# Reading a nanobody interface on a BolA family regulator

An aspartate sits in a loop of the target, its negative charge right beside the oily side chain of an isoleucine. The target is a BolA family transcriptional regulator from Hahellaceae, and the binder is a nanobody (VHH). All structures and binding outcomes here come from computational prediction, and none has been measured.

Target sequence: MNLNQLKARQDELQHINIITNEGDIYLVEAAFADHTELLVNDNGSPRTYAGVYHVKESLESLRIPAYKLVFDSPYEEI

Starting nanobody: QVQLVESGGGLVQAGGSLRLSCAASGSISSGLRMGWYRQAPGKQRELVATIIIDDRAKYADSVKGRFTISRDNAKNTVYLQMNSLKPEDTAVYYCRHQVYEHARFESYWGQGTQVTVSS

Structure prediction before any mutation:
């Protein structure tokens, strides 16, 4: 979902996941009752942020119930 | 099938230059992070350089000022320009593309390309 879609559905939102692996790239997932959706740009690529502050600034006009910071475990297939 | 294909390795004299390339083939998400790692015989694999999607680069101290990482997003390709090469740069060089797929970060690795720097 893009930012406009998130704004339109913000009343269904349970929380926002802020996701990072190495602490320099942050992604955003919108969590709903039965699924999550990645926040994307209009071209469908993941929307990326440099830090938690930048995520919160980007969403400051929305009614966000809660933020959760998620450190994704580094599993790599060999 | 996704494959990362490294090229540009070889034998070079100390003080010389090489340019490594790594292109992703097949259906792969755009890389959030692309990078180069190296492993010399009997040593652990180490980070050489990374570049993230907003063009910020990070280098190992041992290569700063000599190596330059760059990328071409349209070709989903990462490059490593290696200048002022030293014998201690001899290693197998691996490229890495990190993407976000299936609700997690995933990494793809190349097969490696040999770089040998003679004294």
């Amino acid at each position: 979902m893009n930012l406009n879609q998130l704004k339109a559905r913000q009343d269904e939102l349970q929380h926002i996941n802020i996701i990072t692996n190495e602490g320099d790239i942050y992604l955003v997932e919108a969590a709903f009752a039965d699924h999550t959706e990645l926040l994307v740009n209009d071209n469908g690529s993941p929307r990326t942020y440099a830090g938690v502050y930048h995520v919160k600034e980007s969403l400051e006009s929305l009614r966000i119930p809660a933020y959760k910071l998620v450190f994704d475990s580094p599993y790599e297939e060999i | 099938q996704v494959q990362l294909v490294e090229s540009g390795g070889g034998l070079v004299q100390a003080g010389g230059s090489l340019r490594l390339s790594c292109a992703a083939s097949g259906s792969i998400s755009s890389g959030l992070r692309m990078g180069w790692y190296r492993q010399a015989p009997g040593k652990q694999r180490e980070l050489v350089a990374t570049i993230i999607i907003d063009d910020r680069a990070k280098y190992a101290d041992s290569v700063k000022g000599r190596f330059t990482i760059s990328r071409d997003n349209a070709k989903n390709t990462v490059y490593l320009q290696m200048n002022s090469l030293k014998p201690e740069d001899t290693a197998v060089y691996y490229c890495r593309h990190q993407v976000y797929e299936h609700a997690r970060f995933e990494s793809y690795w190349g097969q490696g390309t040999q770089v040998t720097v003679s004294s």

Numbering runs sequentially along each chain and follows no antibody scheme. Every swap is made in the binder, whose recognition loops are CDR1, CDR2 and CDR3. Each trial is compared with the parent sequence, meaning the best design so far.

## Trial 1

Q: Ser107, in the binder's CDR3, has no lasting contact with the target. What does p.Ser107Asn do?

A: Predicted binding is about the same, so the parent sequence stays. The longer amide only grazes target Pro74 and Tyr75, probably too lightly to matter.

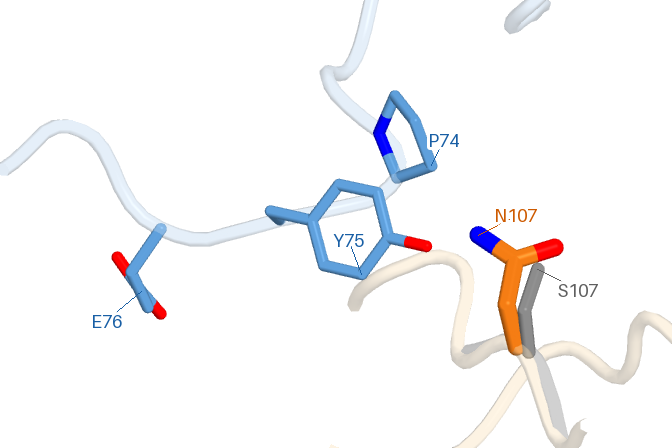
The p.Ser107Asn swap, with the old side chain in gray, the new one in orange, and target Pro74, Tyr75 and Glu76 in blue. Dashes in these pictures mark polar contacts in a single prediction; the description keeps to bonds found in a majority of the models.

## Trial 2

Q: Ser30 in CDR1 also lacks a regular partner. What happens when p.Ser30Gly removes its side chain?

A: The prediction hardly moves. Glycine brushes target Pro46, and the serine hydroxyl appears dispensable.

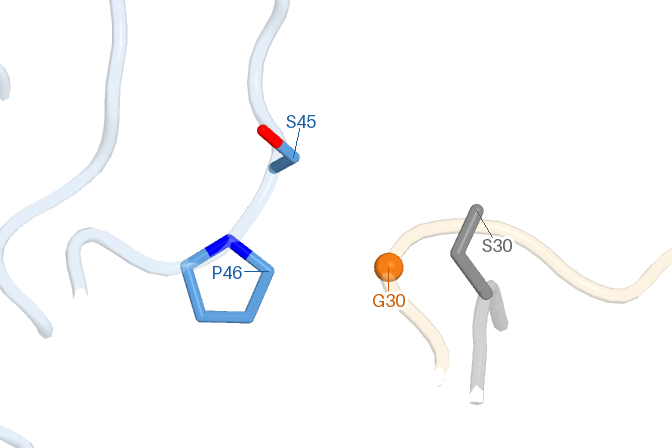
The p.Ser30Gly swap with target Ser45 and Pro46.

## Trial 3

Q: Ile53 in CDR2 rests against target Thr48, while Arg104 in CDR3 skims target Asp72 and Tyr75. How do p.Ile53Asn and p.Arg104Trp fare together?

A: They leave predicted binding essentially unchanged. Asn53 hydrogen-bonds to target Thr48, perhaps making up for the lost packing, and Trp104 only grazes target Asp72. Binder Arg56 and Phe105 pick up target Ala50 and Ile19, respectively, without evident benefit.

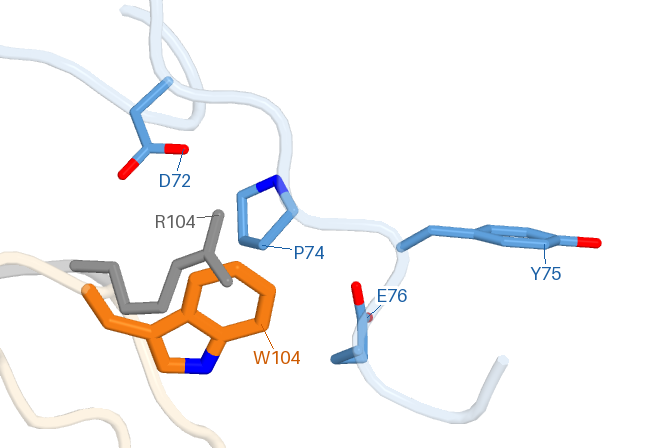
The p.Arg104Trp swap with target Asp72, Pro74, Tyr75 and Glu76.

## Trial 4

Q: Leu32 in CDR1 lies against Leu27 on a target strand. What follows from p.Leu32Arg?

A: A large predicted loss follows, and the nanobody can no longer be placed reliably. A likely reason is that a charged group pays heavily for leaving water to sit beside a nonpolar side chain.

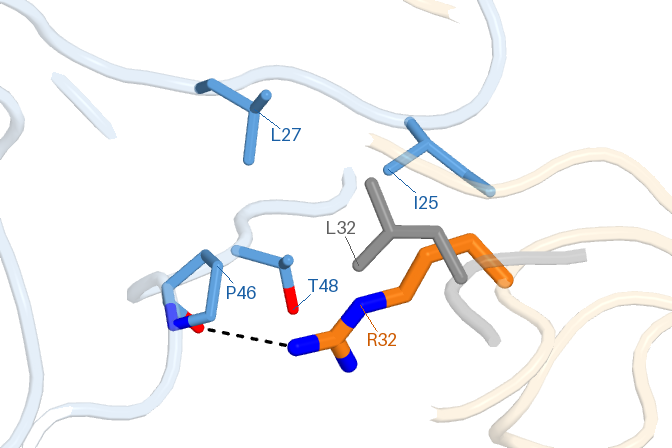
The p.Leu32Arg swap with target Ile25, Leu27, Pro46 and Thr48.

## Trial 5

Q: Binder Ile53 touches target Thr48, and binder Ser107 is unpartnered. What comes of p.Ile53Thr with p.Ser107Asp?

A: Neither gain nor loss is predicted. Thr53 hydrogen-bonds to target Thr48, and Asp107 leans on target Tyr75. Threonine has both a methyl and a hydroxyl, which may explain why the target's Thr48 accepts either packing or a hydrogen bond.

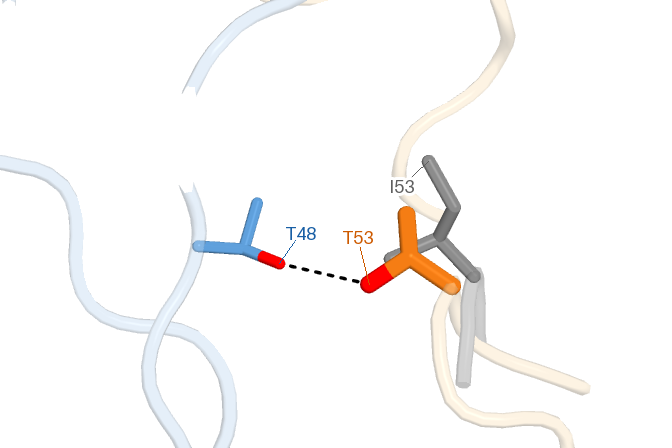
The p.Ile53Thr swap with target Thr48.

## Trial 6

Q: In CDR3, Arg96 forms a salt bridge with target Glu22. Binder Phe105 contacts target Thr20, Asn21, Leu27 and Asp72, with a backbone hydrogen bond to the last. What do p.Arg96Ser and p.Phe105Lys do?

A: The pair is predicted to weaken binding greatly, and no dependable arrangement of the complex emerges. Losing a charge pair and replacing a ring with a charged chain could both hurt, but their shares cannot be separated.

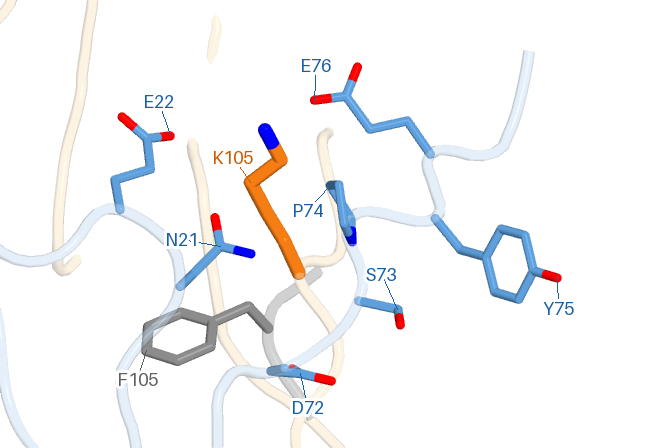
The p.Phe105Lys swap, laid onto the earlier design's pose, with target residues including Asn21, Glu22 and Asp72.

## Trial 7

Q: Arg33 in CDR1 lies against target Glu22 and Ile25 and makes salt bridges to target Glu22 and Asp24. How does p.Arg33Phe fare?

A: It is predicted to weaken binding. The ring scarcely reaches target Asp24, and extra packing by binder Gln98 and Phe105 does not compensate. This acidic loop seems to call for a positive partner.

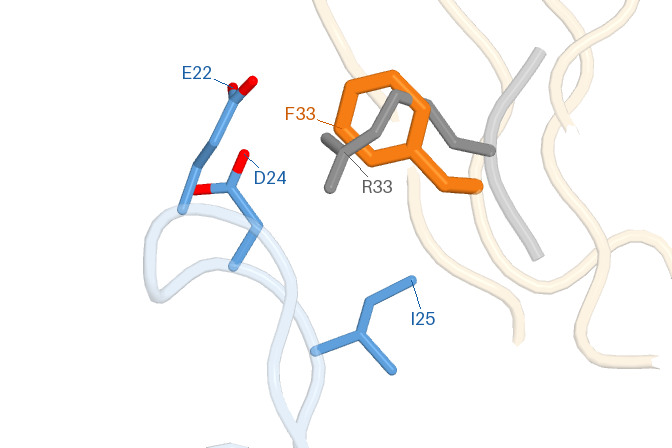
The p.Arg33Phe swap with target Glu22, Asp24 and Ile25.

## Trial 8

Q: The parent sequence still has its unpartnered Ser107. What does p.Ser107Ala change?

A: Predicted binding holds level. Binder Ala107 and Phe105 both make backbone-to-backbone hydrogen bonds with target Tyr75, and the ring reaches target Pro74. Meanwhile binder Arg33 leaves target Ile25 and binder Arg96 loses its salt bridge, so the changes may cancel.

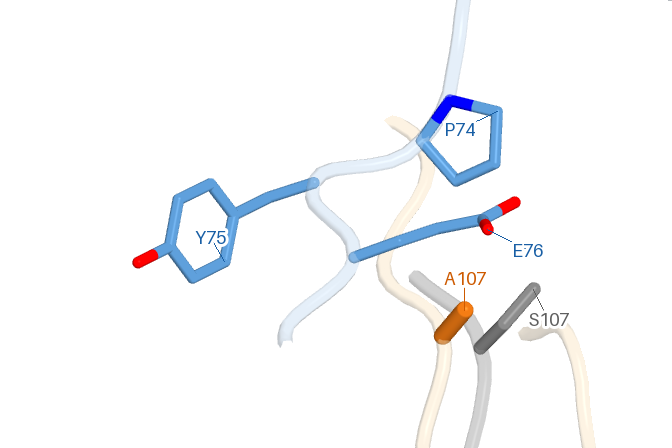
The p.Ser107Ala swap with target Pro74, Tyr75 and Glu76.

## Trial 9

Q: Binder Arg33 pairs with the acidic loop, while Tyr100 in CDR3 covers target Ile19, Leu27 and Leu38 and hydrogen-bonds to target Glu29. What about p.Arg33Gln with p.Tyr100Arg?

A: The predicted loss is large, with no trustworthy placement from which to read contacts. Glutamine cannot form salt bridges, and arginine brings charge to a mostly oily patch, so either swap could be responsible.

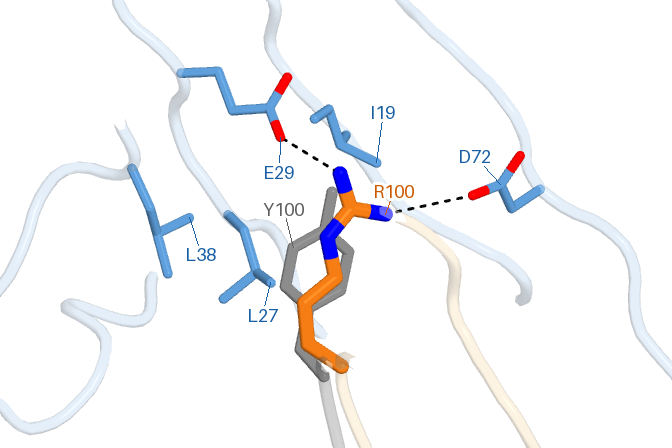
The p.Tyr100Arg swap with target Ile19, Leu27, Glu29 and Leu38.

## Trial 10

Q: Ile52 in CDR2 sits against target Ile25. What happens with its isomer, in p.Ile52Leu?

A: The swap is predicted to strengthen binding, and this design becomes the parent sequence. Leu52 keeps the contact with target Ile25, and binder Phe105 adds target Ile19, although binder Arg33 leaves target Ile25 and binder Arg96 loses its salt bridge. Leucine branches farther from the backbone and may fit more comfortably, but the contacts alone do not explain the gain.

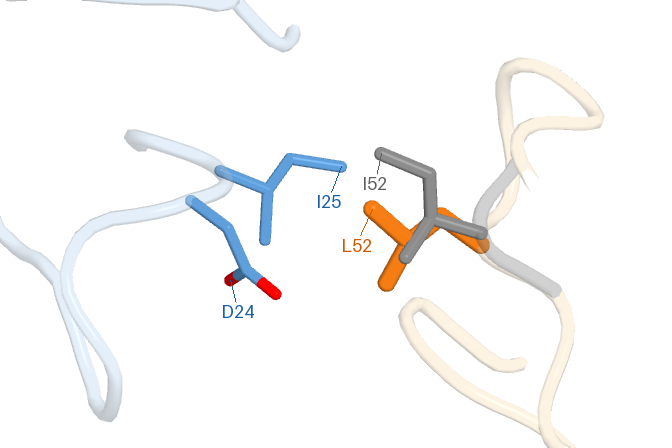
The p.Ile52Leu swap with target Asp24 and Ile25.

## Trial 11

Q: Binder Leu32 now touches target Leu27 and Pro46, and binder Tyr100 engages target Ile19, Leu27, Glu29 and Leu38. What do p.Leu32Asp and p.Tyr100Leu bring?

A: They bring a steep predicted loss, and the binder's position becomes uncertain. Plausibly the carboxylate suits its nonpolar neighbors poorly, while leucine lacks tyrosine's reach and hydroxyl.

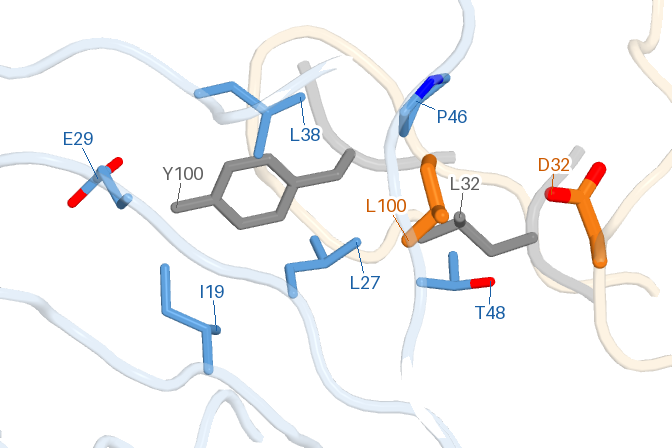
The p.Leu32Asp and p.Tyr100Leu swaps with target Ile19, Leu27, Glu29, Leu38 and Pro46.

## Trial 12

Q: Binder Arg33 bridges target Glu22 and Asp24, and binder Ile53 rests on target Thr48. How do p.Arg33Lys and p.Ile53Ser turn out?

A: Together they are predicted to weaken binding. Lys33 keeps both salt bridges, but Ser53 only brushes target Ile25 and Thr48. Despite some new contacts elsewhere, binder Arg56 loses its hydrogen bond and binder Tyr100 leaves target Ile19. Arginine's shape may matter beyond its charge, or serine may be too small.

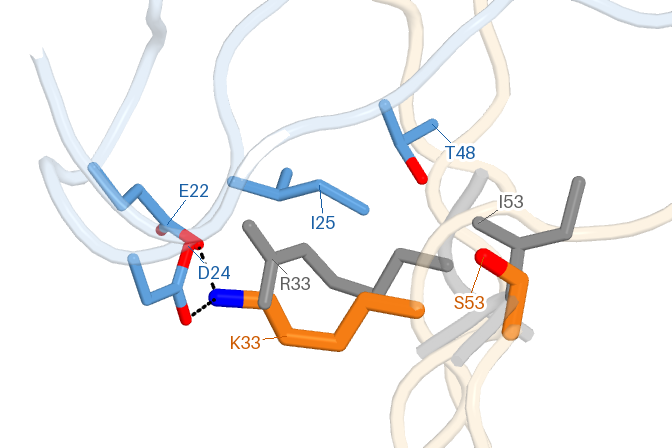
The p.Arg33Lys and p.Ile53Ser swaps with target Glu22, Asp24, Ile25 and Thr48.

## Trial 13

Q: Binder Leu32 contacts target Leu27 and Pro46, while binder Ser107 holds nothing steadily. What results from p.Leu32Asp with p.Ser107Phe?

A: Binding is predicted to weaken sharply. Phe107 settles on target Pro74 and Tyr75, but Asp32 merely grazes target Ile25, and binder Gln98 loses its hydrogen bond. Since position 107 tolerates the other swaps tried, charge at position 32 is the likelier cause.

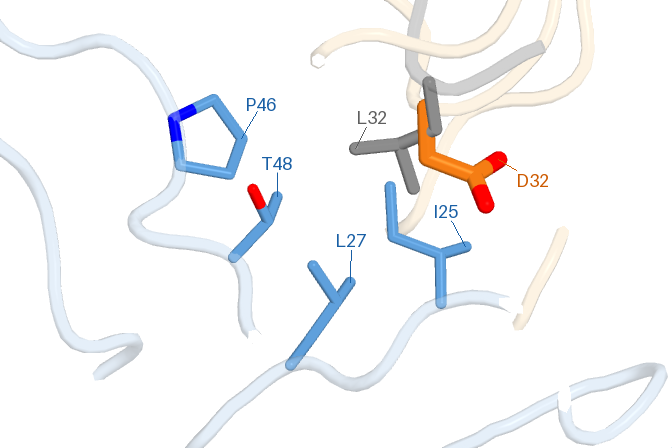
The p.Leu32Asp swap with target Ile25, Leu27, Pro46 and Thr48.

## Trial 14

Q: Binder Leu52 lies on target Ile25, and binder Tyr100 spans the oily patch and target Glu29. What is the effect of p.Leu52Tyr with p.Tyr100Leu?

A: The result is a large predicted loss. Tyr52 trades target Ile25 for packing and a hydrogen bond with target Asp24, whose backbone bond to binder Arg56 disappears. Leu100 touches target Leu27, Leu38 and Pro46 but misses Ile19 and Glu29. One side chain may be too large and the other too short, though neither is tested alone.

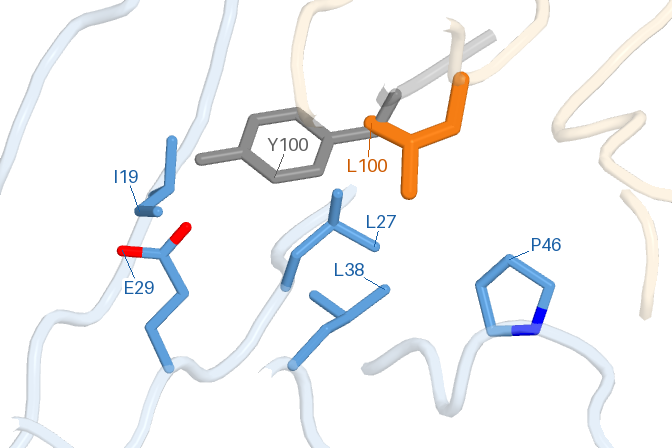
The p.Tyr100Leu swap with target Ile19, Leu27, Glu29, Leu38 and Pro46.

## Trial 15

Q: Binder Phe105 now contacts target Ile19, Thr20, Asn21, Leu27 and Asp72. What does p.Phe105Ser do?

A: It produces a predicted loss. Serine keeps the backbone hydrogen bond to target Asp72, bonds to it through the side chain too, and touches target Pro74. That apparently cannot replace the ring's broad packing across the target's strands.

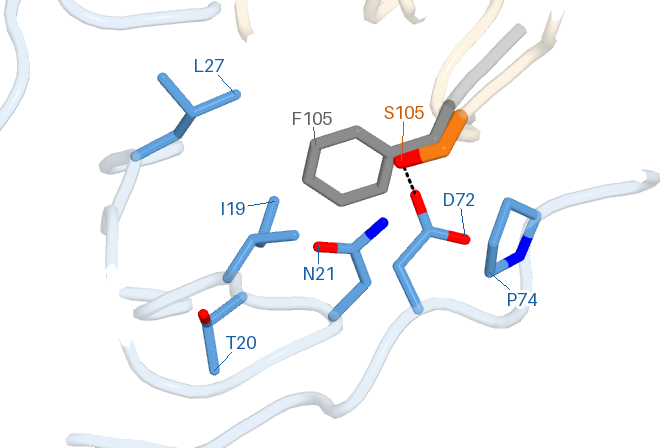
The p.Phe105Ser swap with target Ile19, Thr20, Asn21, Leu27, Asp72 and Pro74.

## Trial 16

Q: In CDR3, Gln98 hydrogen-bonds to target Asn21, and Arg104 skims target Asp72. Where do p.Gln98His and p.Arg104Tyr lead?

A: They are predicted to weaken binding. His98 rests against target Asn21 without the hydrogen bond, Tyr104 finds no lasting partner, and binder Phe105 loses its backbone bond to target Asp72. Position 104 accepts tryptophan in trial 3, so suspicion falls mainly on the loss of glutamine.

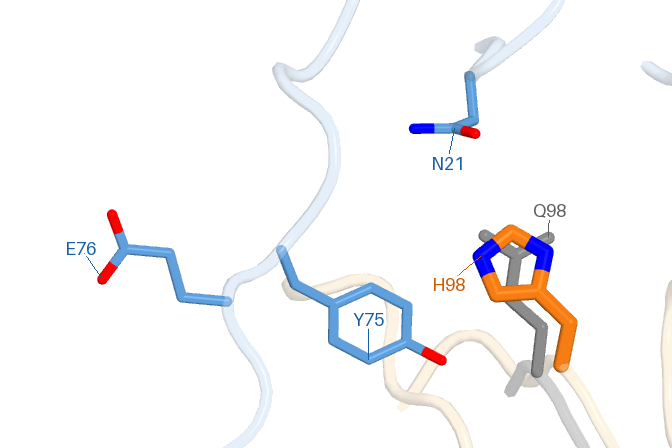
The p.Gln98His swap with target Asn21, Tyr75 and Glu76.

## Trial 17

Q: Arg56 in CDR2 hydrogen-bonds to the backbone of target Asp24. How does p.Arg56Lys compare?

A: A loss is predicted. Lysine holds no steady contact, and salt bridges gained by binder Lys58 and Arg96 do not make up for it. Arginine's longer reach and forked set of hydrogen-bond donors probably matter more here than charge alone.

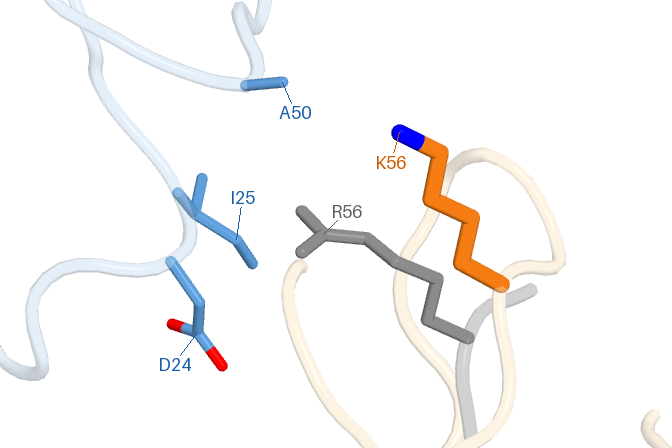
The p.Arg56Lys swap with target Asp24, Ile25 and Ala50.

## Trial 18

Q: Binder Leu52 leans on target Ile25. What follows from p.Leu52Ala?

A: This is predicted to weaken binding. Alanine hardly reaches target Ile25, binder Gln98 loses its bond to target Asn21, and binder Phe105 leaves target Ile19. Leucine's bulk may help seat the wider interface.

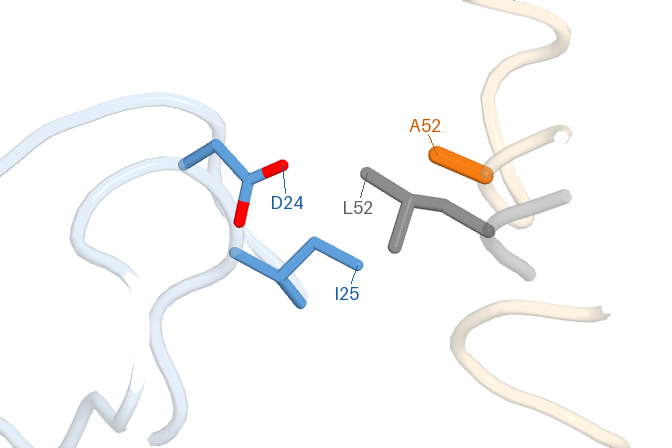
The p.Leu52Ala swap with target Asp24 and Ile25.

## Trial 19

Q: Neither Ala57 in CDR2 nor His102 in CDR3 touches the target consistently. What do p.Ala57Leu and p.His102Gly do?

A: They give a predicted gain, and both enter the parent sequence. Neither new residue makes a steady contact. Elsewhere, binder Arg56 reaches target Ala50, and binder Lys58 and Arg96 form salt bridges with target Asp24 and Glu22, respectively. Binder Leu32 leaves target Leu27, and binder Tyr100 leaves target Ile19. The loops may settle differently, but each added contact also appears in losing trials, so the cause is unclear and neither swap can be credited alone.

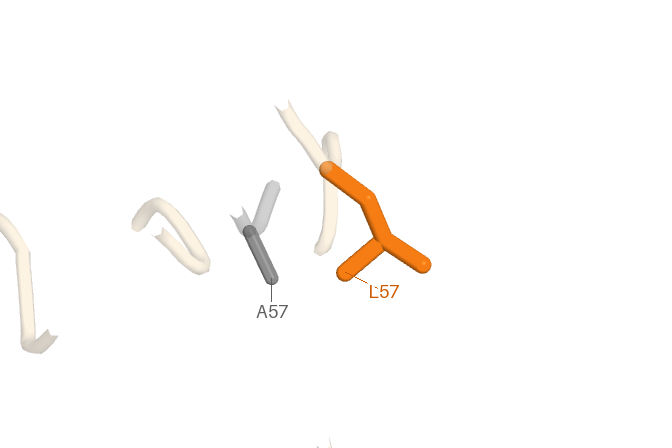
The p.Ala57Leu swap, with no target residue near enough to draw.

## What this target wants from a binder

The best design carries p.Ile52Leu, p.Ala57Leu and p.His102Gly. Its predicted gain over the starting nanobody is large, and its interface is modelled with moderate confidence.

Final sequence: QVQLVESGGGLVQAGGSLRLSCAASGSISSGLRMGWYRQAPGKQRELVATILIDDRLKYADSVKGRFTISRDNAKNTVYLQMNSLKPEDTAVYYCRHQVYEGARFESYWGQGTQVTVSS

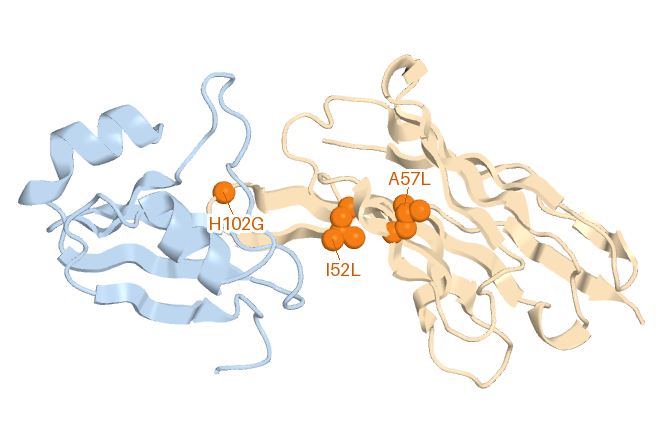
The final complex, with the target in pale blue, the binder in pale orange, and side chains that differ from the start as orange spheres.

At the target's loop bearing Asn21, Glu22 and Asp24, the predictions favor positive charge and well-placed hydrogen bonds. Binder Arg33 bridges both acids, Arg56 holds the loop's backbone, and Gln98 bonds to the asparagine. Salt bridges from binder Lys58 and Arg96 come and go, and seem secondary.

Over the target's nonpolar strand residues, the predictions favor the binder's aromatic Tyr100 and Phe105, with the tyrosine also bonding to target Glu29. Around target Ile25 they favor medium-sized nonpolar side chains, with leucine the best of those tried at binder positions 32 and 52. Binder positions 30, 104 and 107 appear tolerant, and position 53 accepts isoleucine, asparagine or threonine.

The predictions argue against charge at binder position 32, giving up either aromatic ring, shrinking Leu52, and replacing Arg33 or Arg56, where even lysine is not a safe substitute.